# A minibinder for a bacterial Aha1-like domain

The target is the bacterial Activator of Hsp90 ATPase homologue 1/2-like C-terminal domain-containing protein.

Target sequence: MATVEVSTLIRRPPEEVFAAFVDPAITTRFWFTGSSGALAPGATVRWEWEMYGVSDTVLVKEFDHPDRLVLGWGSGSTAAGDEHRTTEFRFQQRDEGTVVTVTETGFAGSADEALAYVGGATGGYTTALCAAKALLEHGIELGAVRDKFPGCVGVMHPCDRAVQMA

Starting binder: SEEERRRVEEAERELERENPGLLERVGMTKETALRLIRAALEAADDDDDDDDDDIDAFFERFFAFFGLFPGAWEFALELRRIARR

A model of the two together, with the target as the first chain:
């Protein structure tokens, strides 16, 4: 029932924009910081946000170069052991570039939890897409994902550094 | 403090007991999980003279944080449930 959808125009050809999400040499400059490999048909890869100590397993469910990617999230499907949360990237050609649309479905929480989820996921995908746009159009690494929660809002709070465990 | 460490470790054991394999499923290091658990327990503490944060306000920021990591949402939900006890 809950659906997340965000989009933006990136003023580059679809081949280039698609490649940015497939090739970790590019993707790590605007989204995650580590990857076990490039996305490919049927691949399973591991993505890491090292500054946050979070990683995820990503299954490539569809790979329709250069128009469409569908990813399954290993950790997001885990309560029942099935794969029910997916994210679709569509790359639609326009005269001035590529409209990238990200759609996520399959959230299996309560209605109250779905509201919080949609808000959070919309913010996260918007941040990543804008960072991609800055990188591809202007060669600028915004650091937007790294900097979204400065001072460790829930994880890297400065007070926790004083009680570092041995 | 030693008491704080013990509380965090006890909460982590409860989380693991009720949700076997959760950290592996949601792709979270134990270090990050312990820090998030500590932050949640601090937010639930009502003895702080300068801090009026309640657990719900903490989890609003916490849920926004997990918007960056589409796969780690399960941990957020389970920690909230435990912290509300």
């Amino acid at each position: 029932m809950a659906t997340v959808e965000v989009s933006t125009l990136i003023r580059r050809p679809p081949e280039e924009v698609f490649a940015a999400f497939v090739d970790p040499a590019i993707t790590t400059r605007f989204w995650f910081t580590g990857s076990s490999g490039a996305l490919a048909p049927g691949a399973t890869v591991r993505w890491e946000w090292e500054m946050y100590g979070v990683s995820d397993t990503v299954l490539v469910k569809e790979f329709d170069h250069p128009d469409r990617l569908v990813l399954g999230w290993g950790s997001g499907s885990t309560a029942a052991g099935d794969e029910h949360r997916t994210t679709e990237f569509r790359f639609q050609q326009r005269d001035e570039g590529t409209v990238v649309t990200v759609t996520e479905t399959g959230f299996a929480g309560s209605a109250d939890e779905a509201l919080a989820y949609v808000g959070g996921a919309t913010g996260g995908y918007t941040t990543a897409l804008c960072a991609a746009k800055a990188l591809l159009e202007h060669g600028i690494e915004l650091g937007a994902v790294r900097d979204k929660f400065p001072g460790c809002v829930g994880v890297m709070h400065p007070c926790d550094r004083a009680v570092q465990m041995a | 403090s030693e008491e704080e460490r013990r509380r965090v470790e006890e909460a982590e054991r409860e989380l693991e007991r009720e949700n076997p394999g959760l950290l592996e499923r949601v792709g979270m290091t134990k270090e990050t999980a312990l820090r998030l658990i500590r932050a949640a327990l601090e937010a639930a503490d009502d003895d702080d003279d300068d801090d009026d944060d309640d657990i719900d306000a903490f989890f609003e920021r916490f849920f926004a944080f997990f918007g960056l990591f589409p796969g780690a949402w399960e941990f957020a939900l389970e920690l909230r449930r435990i912290a509300r006890r």

All structures and outcomes here are a model's predictions, plausible but not confirmed by experiment.

## Helix 5 and its surroundings

The first design changed L to V at position 36 and E to R at position 74, and it ranked about level with the start. Neither original residue had a steady contact. V36, in helix 3, packed against target M156, while R74, in helix 5, formed a salt bridge with target E83 and hydrogen-bonded to the A108 backbone. However, the binder shifted and lost hydrogen bonds to target Y52 and G53, perhaps cancelling the gains. The start remained the running best.

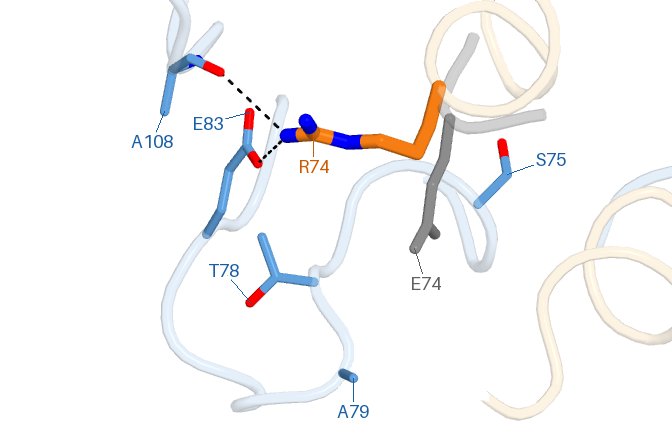
E to R at position 74 near target E83 and A108, with the old side chain gray, the new one orange and target residues blue. These views use one predicted model apiece and draw its polar contacts as dashes; a bond that most other predictions lack is treated as absent in the text.

Changing G to Y at position 71 was predicted to diminish binding. The glycine, early in helix 5, had hydrogen-bonded through its backbone to target D56. With tyrosine, the model could not place the binder reliably, suggesting too little room for a ring.

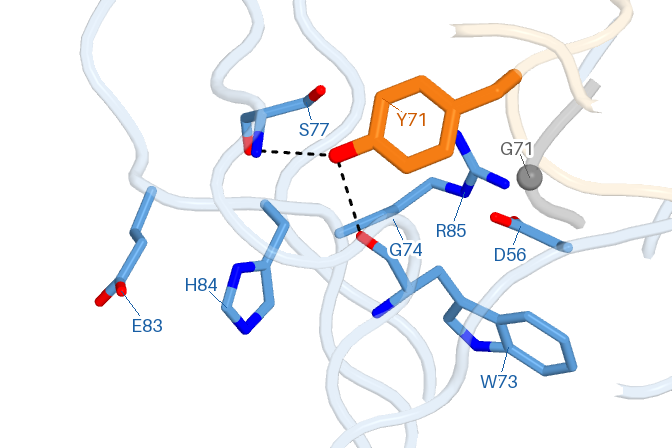
G to Y at position 71, with target D56, W73 and R85.

The next design combined F to L at position 65 with P to Q at position 70, and it underperformed in silico. F65, in helix 4, had rested against target Y52, F149 and V155. P70 had packed on target W73 and made a backbone hydrogen bond to R85. No dependable pose emerged, and losing either ring from its aromatic surroundings could have been responsible.

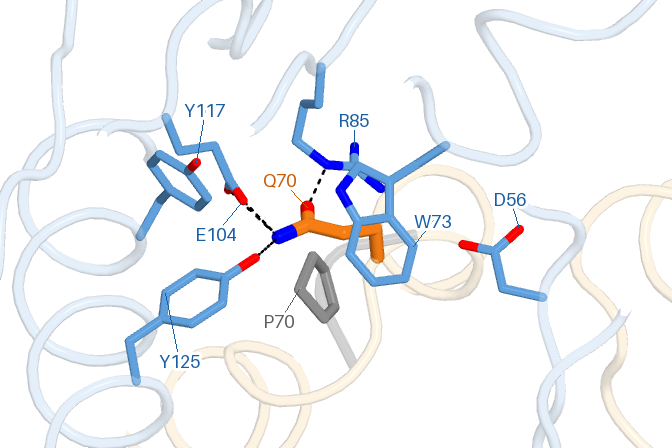
P to Q at position 70, with target W73, R85 and Y125.

With L to F at position 77, the design came out ahead in the prediction and became the running best. The leucine in helix 5 had touched target E113; phenylalanine kept that contact and reached F107, plausibly because its broad ring suited an aromatic neighbour. As the pose adjusted, binder F65 met target C152, and binder W73 met target G120 and A121.

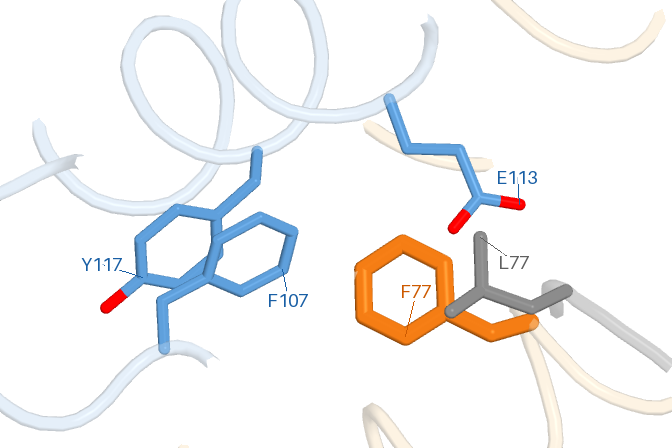
L to F at position 77, with target F107, E113 and Y117.

Pairing G to S at position 71 with W to M at position 73 gave a design that ranked lower than the running best. Serine kept the backbone bond to target D56 and added hydrogen bonds to D56 and S75. Methionine held target Y117 but lost the tryptophan's packing on G120 and A121, and binder P70 left target Y125. Lost packing may have outweighed the new bonds, though the mutations' effects could not be separated.

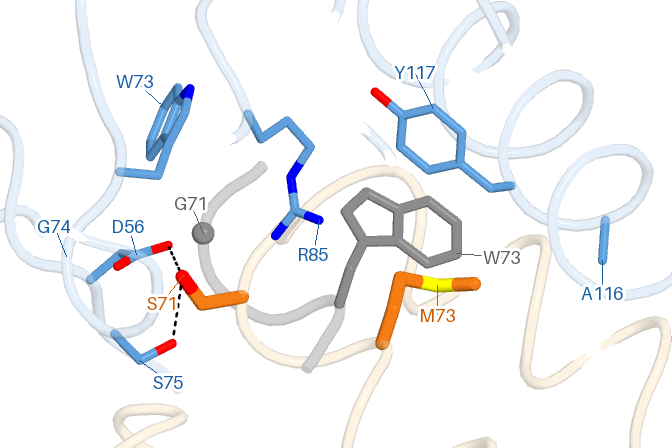
G to S at position 71 and W to M at position 73, with target D56, S75 and Y117.

## Helix 5 and more distant positions

A design with E to R at position 18, D to A at position 46 and W to M at position 73 outperformed the running best in silico and replaced it. Binder positions 18, in helix 1, and 46, in a loop, had no steady contacts before or after, and M73 again packed only on target Y117. The pose moved, trading earlier backbone bonds for ones from binder E24 and R25 to target R46, and from binder V26 to target S55. Methionine was evidently tolerated, but no single mutation could be credited.

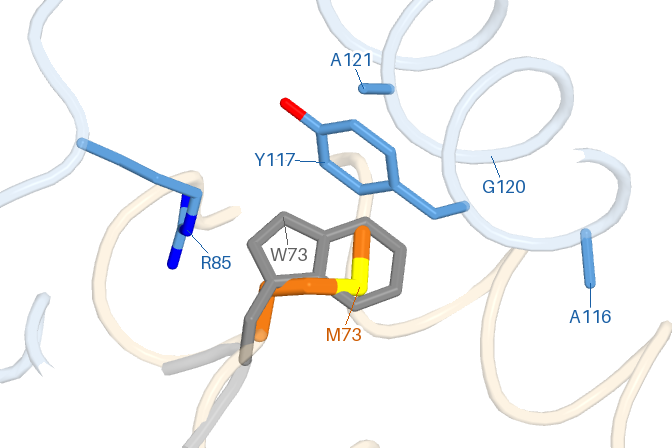
W to M at position 73, with target Y117, G120 and A121.

Together, A to D at position 72 and R to F at position 81 were predicted to destabilize the complex severely. Within helix 5, A72 had grazed target V54, D56 and S75, and R81 had formed a salt bridge with target E113. The variant had no trustworthy pose. Aspartate may have been repelled by target D56, while phenylalanine could not preserve the charge pair.

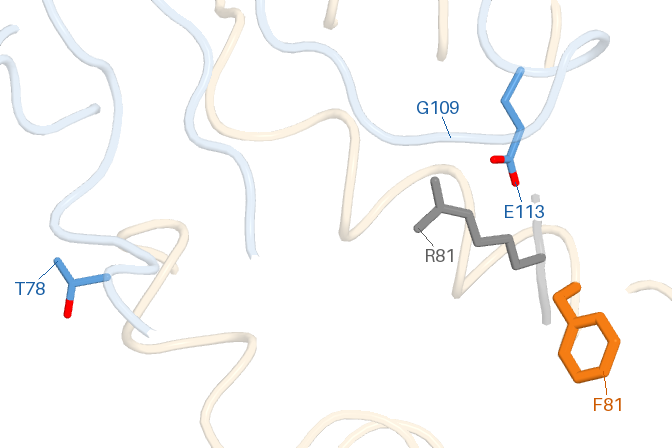
R to F at position 81, with target T78, G109 and E113.

Next came T to R at position 29, R to A at position 35 and E to A at position 74, which were jointly predicted to boost binding and gave a new running best. Binder loop position 29 had no steady partner either way, and A35 gave up faint contacts with target V155 and H157. E74 had packed on target S75 and G76 and formed a salt bridge with R85, whereas alanine only brushed these residues and E83. The contacts did not explain the gain.

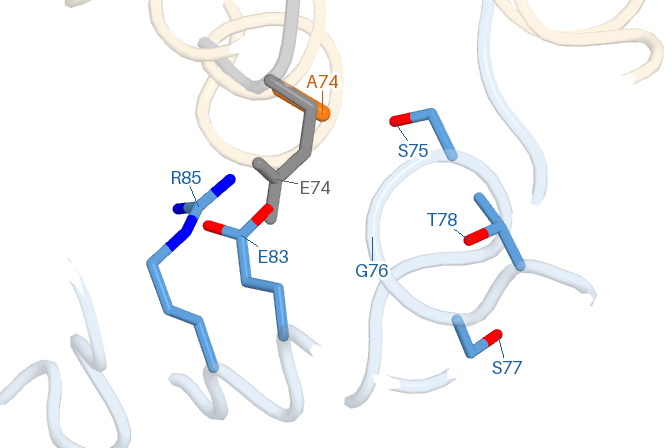
E to A at position 74, with target S75, G76, E83 and R85.

The design with G to V at position 71 came out far behind in the prediction. By then the glycine backbone was hydrogen-bonding to target S75 and R85; valine merely skimmed S75. The binder moved, and its L68 lost target Y52 and V145. A branched side chain probably prevented the close approach that glycine allowed.

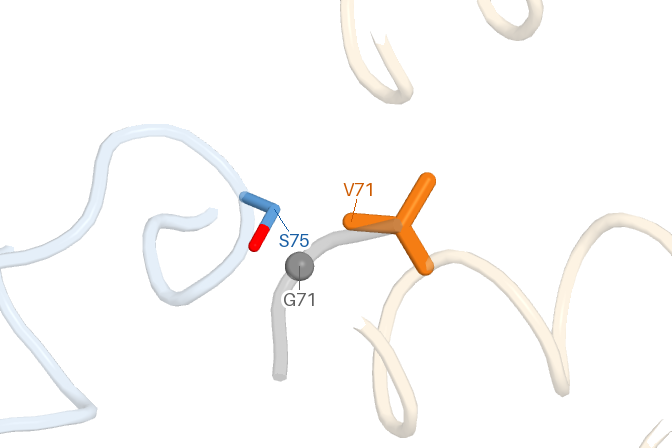
G to V at position 71 near target S75, with the old binder laid onto the new pose.

## Helices 2 and 5

A design carrying E to Q at position 24 and R to P at position 80 ranked far lower. E24, in helix 2, had lightly touched target R46, and R80 had packed against target E113. The model found no convincing arrangement. Proline lacks a backbone NH and may have disrupted helix 5, although the glutamine could also have contributed.

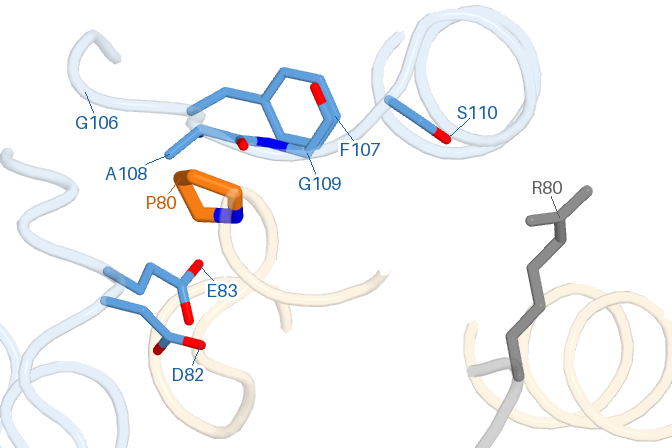
R to P at position 80 near target F107 and G109, with the variant laid onto the earlier design's pose.

Combining E to Q at position 24, M to F at position 73 and R to K at position 80 was predicted to diminish binding sharply. Q24 lost the light touch on target R46. F73 added target R85 to the methionine's partners, Y117 and A121, and K80 exchanged packing on target E113 for a salt bridge with D112. Binder G71, however, lost its backbone bond to target R85, possibly because the new ring crowded it. Both this design and the previous one altered binder positions 24 and 80, so neither could be blamed alone.

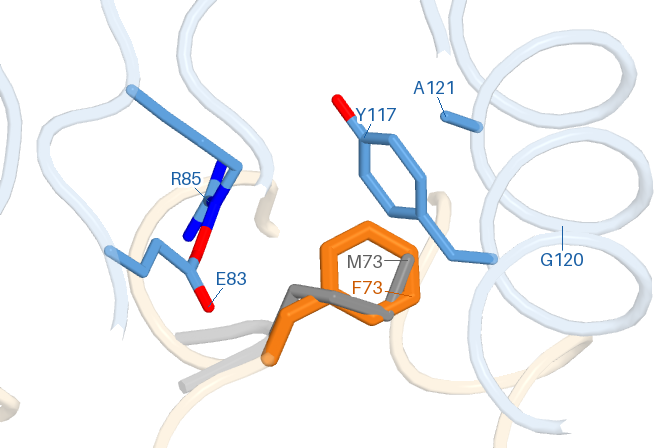
M to F at position 73, with target R85, Y117 and A121.

## Helix 4 and the start of helix 5

F to M at position 62 and F to Y at position 66, both in helix 4, were predicted to stabilize the complex, and this design became the running best. M62 packed on target P158, which phenylalanine had hardly reached, while Y66 loosened the contact with target M156. Binder R25 gained a backbone bond to target S55 and packing on G74. Flexible methionine may have fitted the proline better, but neither mutation was tried alone.

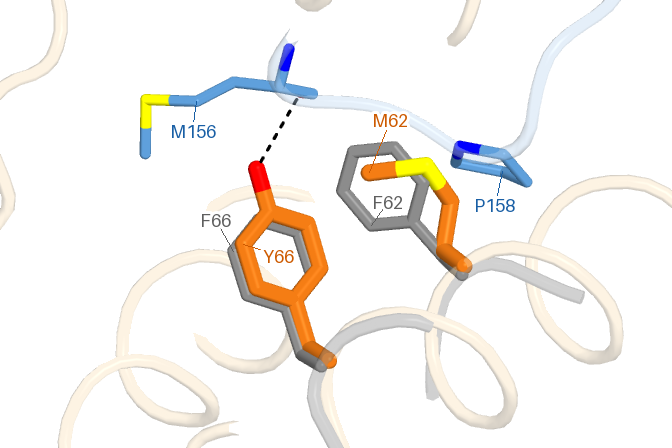
F to Y at position 66 and F to M at position 62, with target M156 and P158.

With E to R at position 42, F to Y at position 63 and G to S at position 71, the design underperformed badly in silico. Binder position 42, in helix 3, stayed clear of the target. Y63 kept target A116 but lost Y117, and S71 replaced the backbone bond to target R85 with a hydrogen bond to D56. The pose shifted, breaking binder R25's backbone bonds to target R46 and S55, a plausible part of the cost.

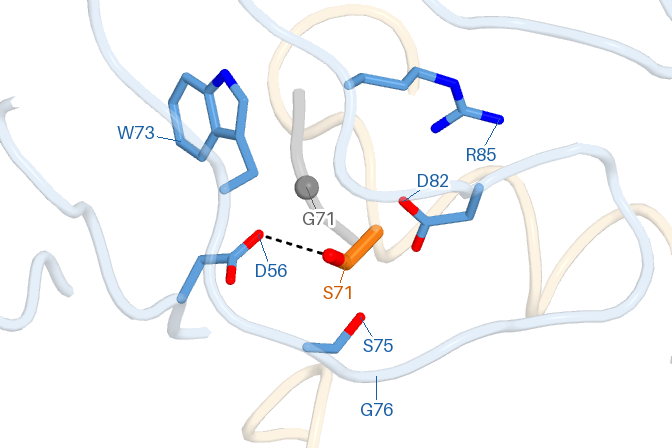
G to S at position 71, with target D56 and R85.

R to E at position 5, A to D at position 64 and A to V at position 83 left the ranking essentially unchanged, and the running best stood. Binder positions 5 and 83 had no steady contacts. A64 had grazed target G120 and F149; aspartate packed on F149 and formed a salt bridge with K148. Losses elsewhere may have offset this, including binder P70's packing on target W49 and binder M73's on target A121.

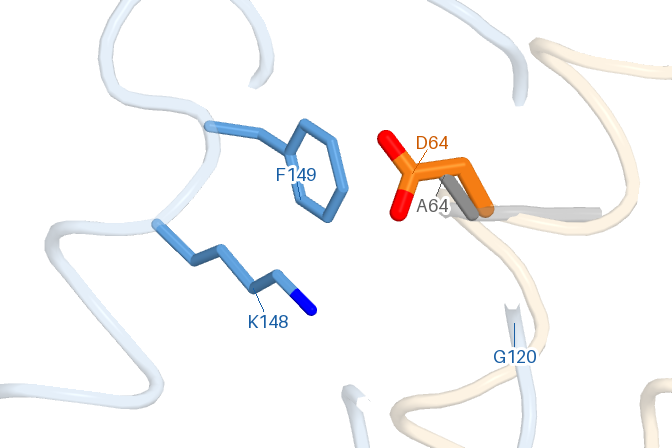
A to D at position 64, with target G120, K148 and F149.

On its own, G to S at position 71 ranked far lower than the running best. The backbone bond to target R85 disappeared, leaving only a glancing contact with D56. The binder shifted, its R25 losing target S55 and G74, and its L36 losing target H157. Even a small side chain here seemed enough to disturb distant contacts.

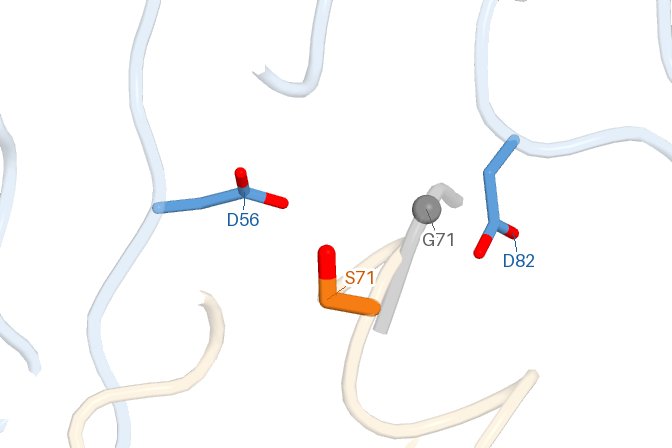
G to S at position 71 near target D56 and D82, with the old binder laid onto the new pose.

## The interface as a whole

The best design overall was the one that introduced M62 and Y66, retaining R18, R29, A35, A46, M73, A74 and F77 from earlier designs. It ranked far higher than the start, with a confidently predicted interface.

Final binder: SEEERRRVEEAERELERRNPGLLERVGMRKETALALIRAALEAADADDDDDDDDIDAFFERMFAFYGLFPGAMAFAFELRRIARR

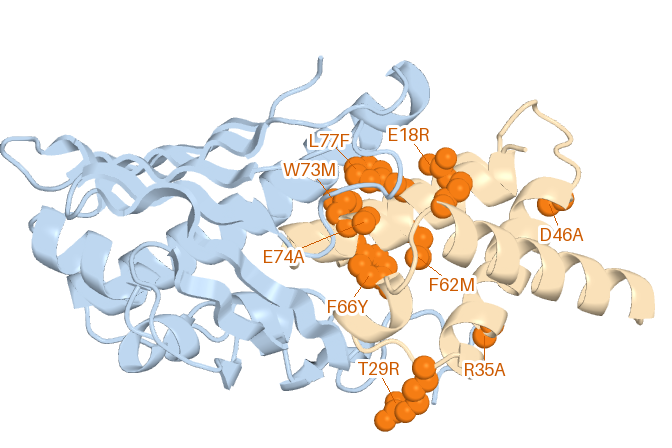
The final complex, with the target pale blue, the binder pale orange and side chains that differ from the start as orange spheres.

The predictions favored a hydrophobic core. Binder F65, L68 and F69 gathered around target Y52, with F65 and L68 also covering F149, and binder P70 lay among target W31, W49, W73 and Y125. Binder F63, M73 and F77 shared target Y117, and binder M62 met target P158. Phenylalanine at position 77 was the only improvement traced to a single mutation.

Around this core, the favored design used backbone hydrogen bonds from binder R25 and V26 to target S55, and a positive side chain at binder position 81 to pair with target E83 and E113.

Above all, the predictions favored glycine at binder position 71, where every design with serine, valine or tyrosine fell behind. Less certainly, because the mutations came in groups, they argued against replacing binder F65, P70 or R81, and against aspartate at position 72, phenylalanine at 73, glutamine at 24 or proline at 80. Designs that added salt bridges while losing backbone bonds elsewhere never came out ahead.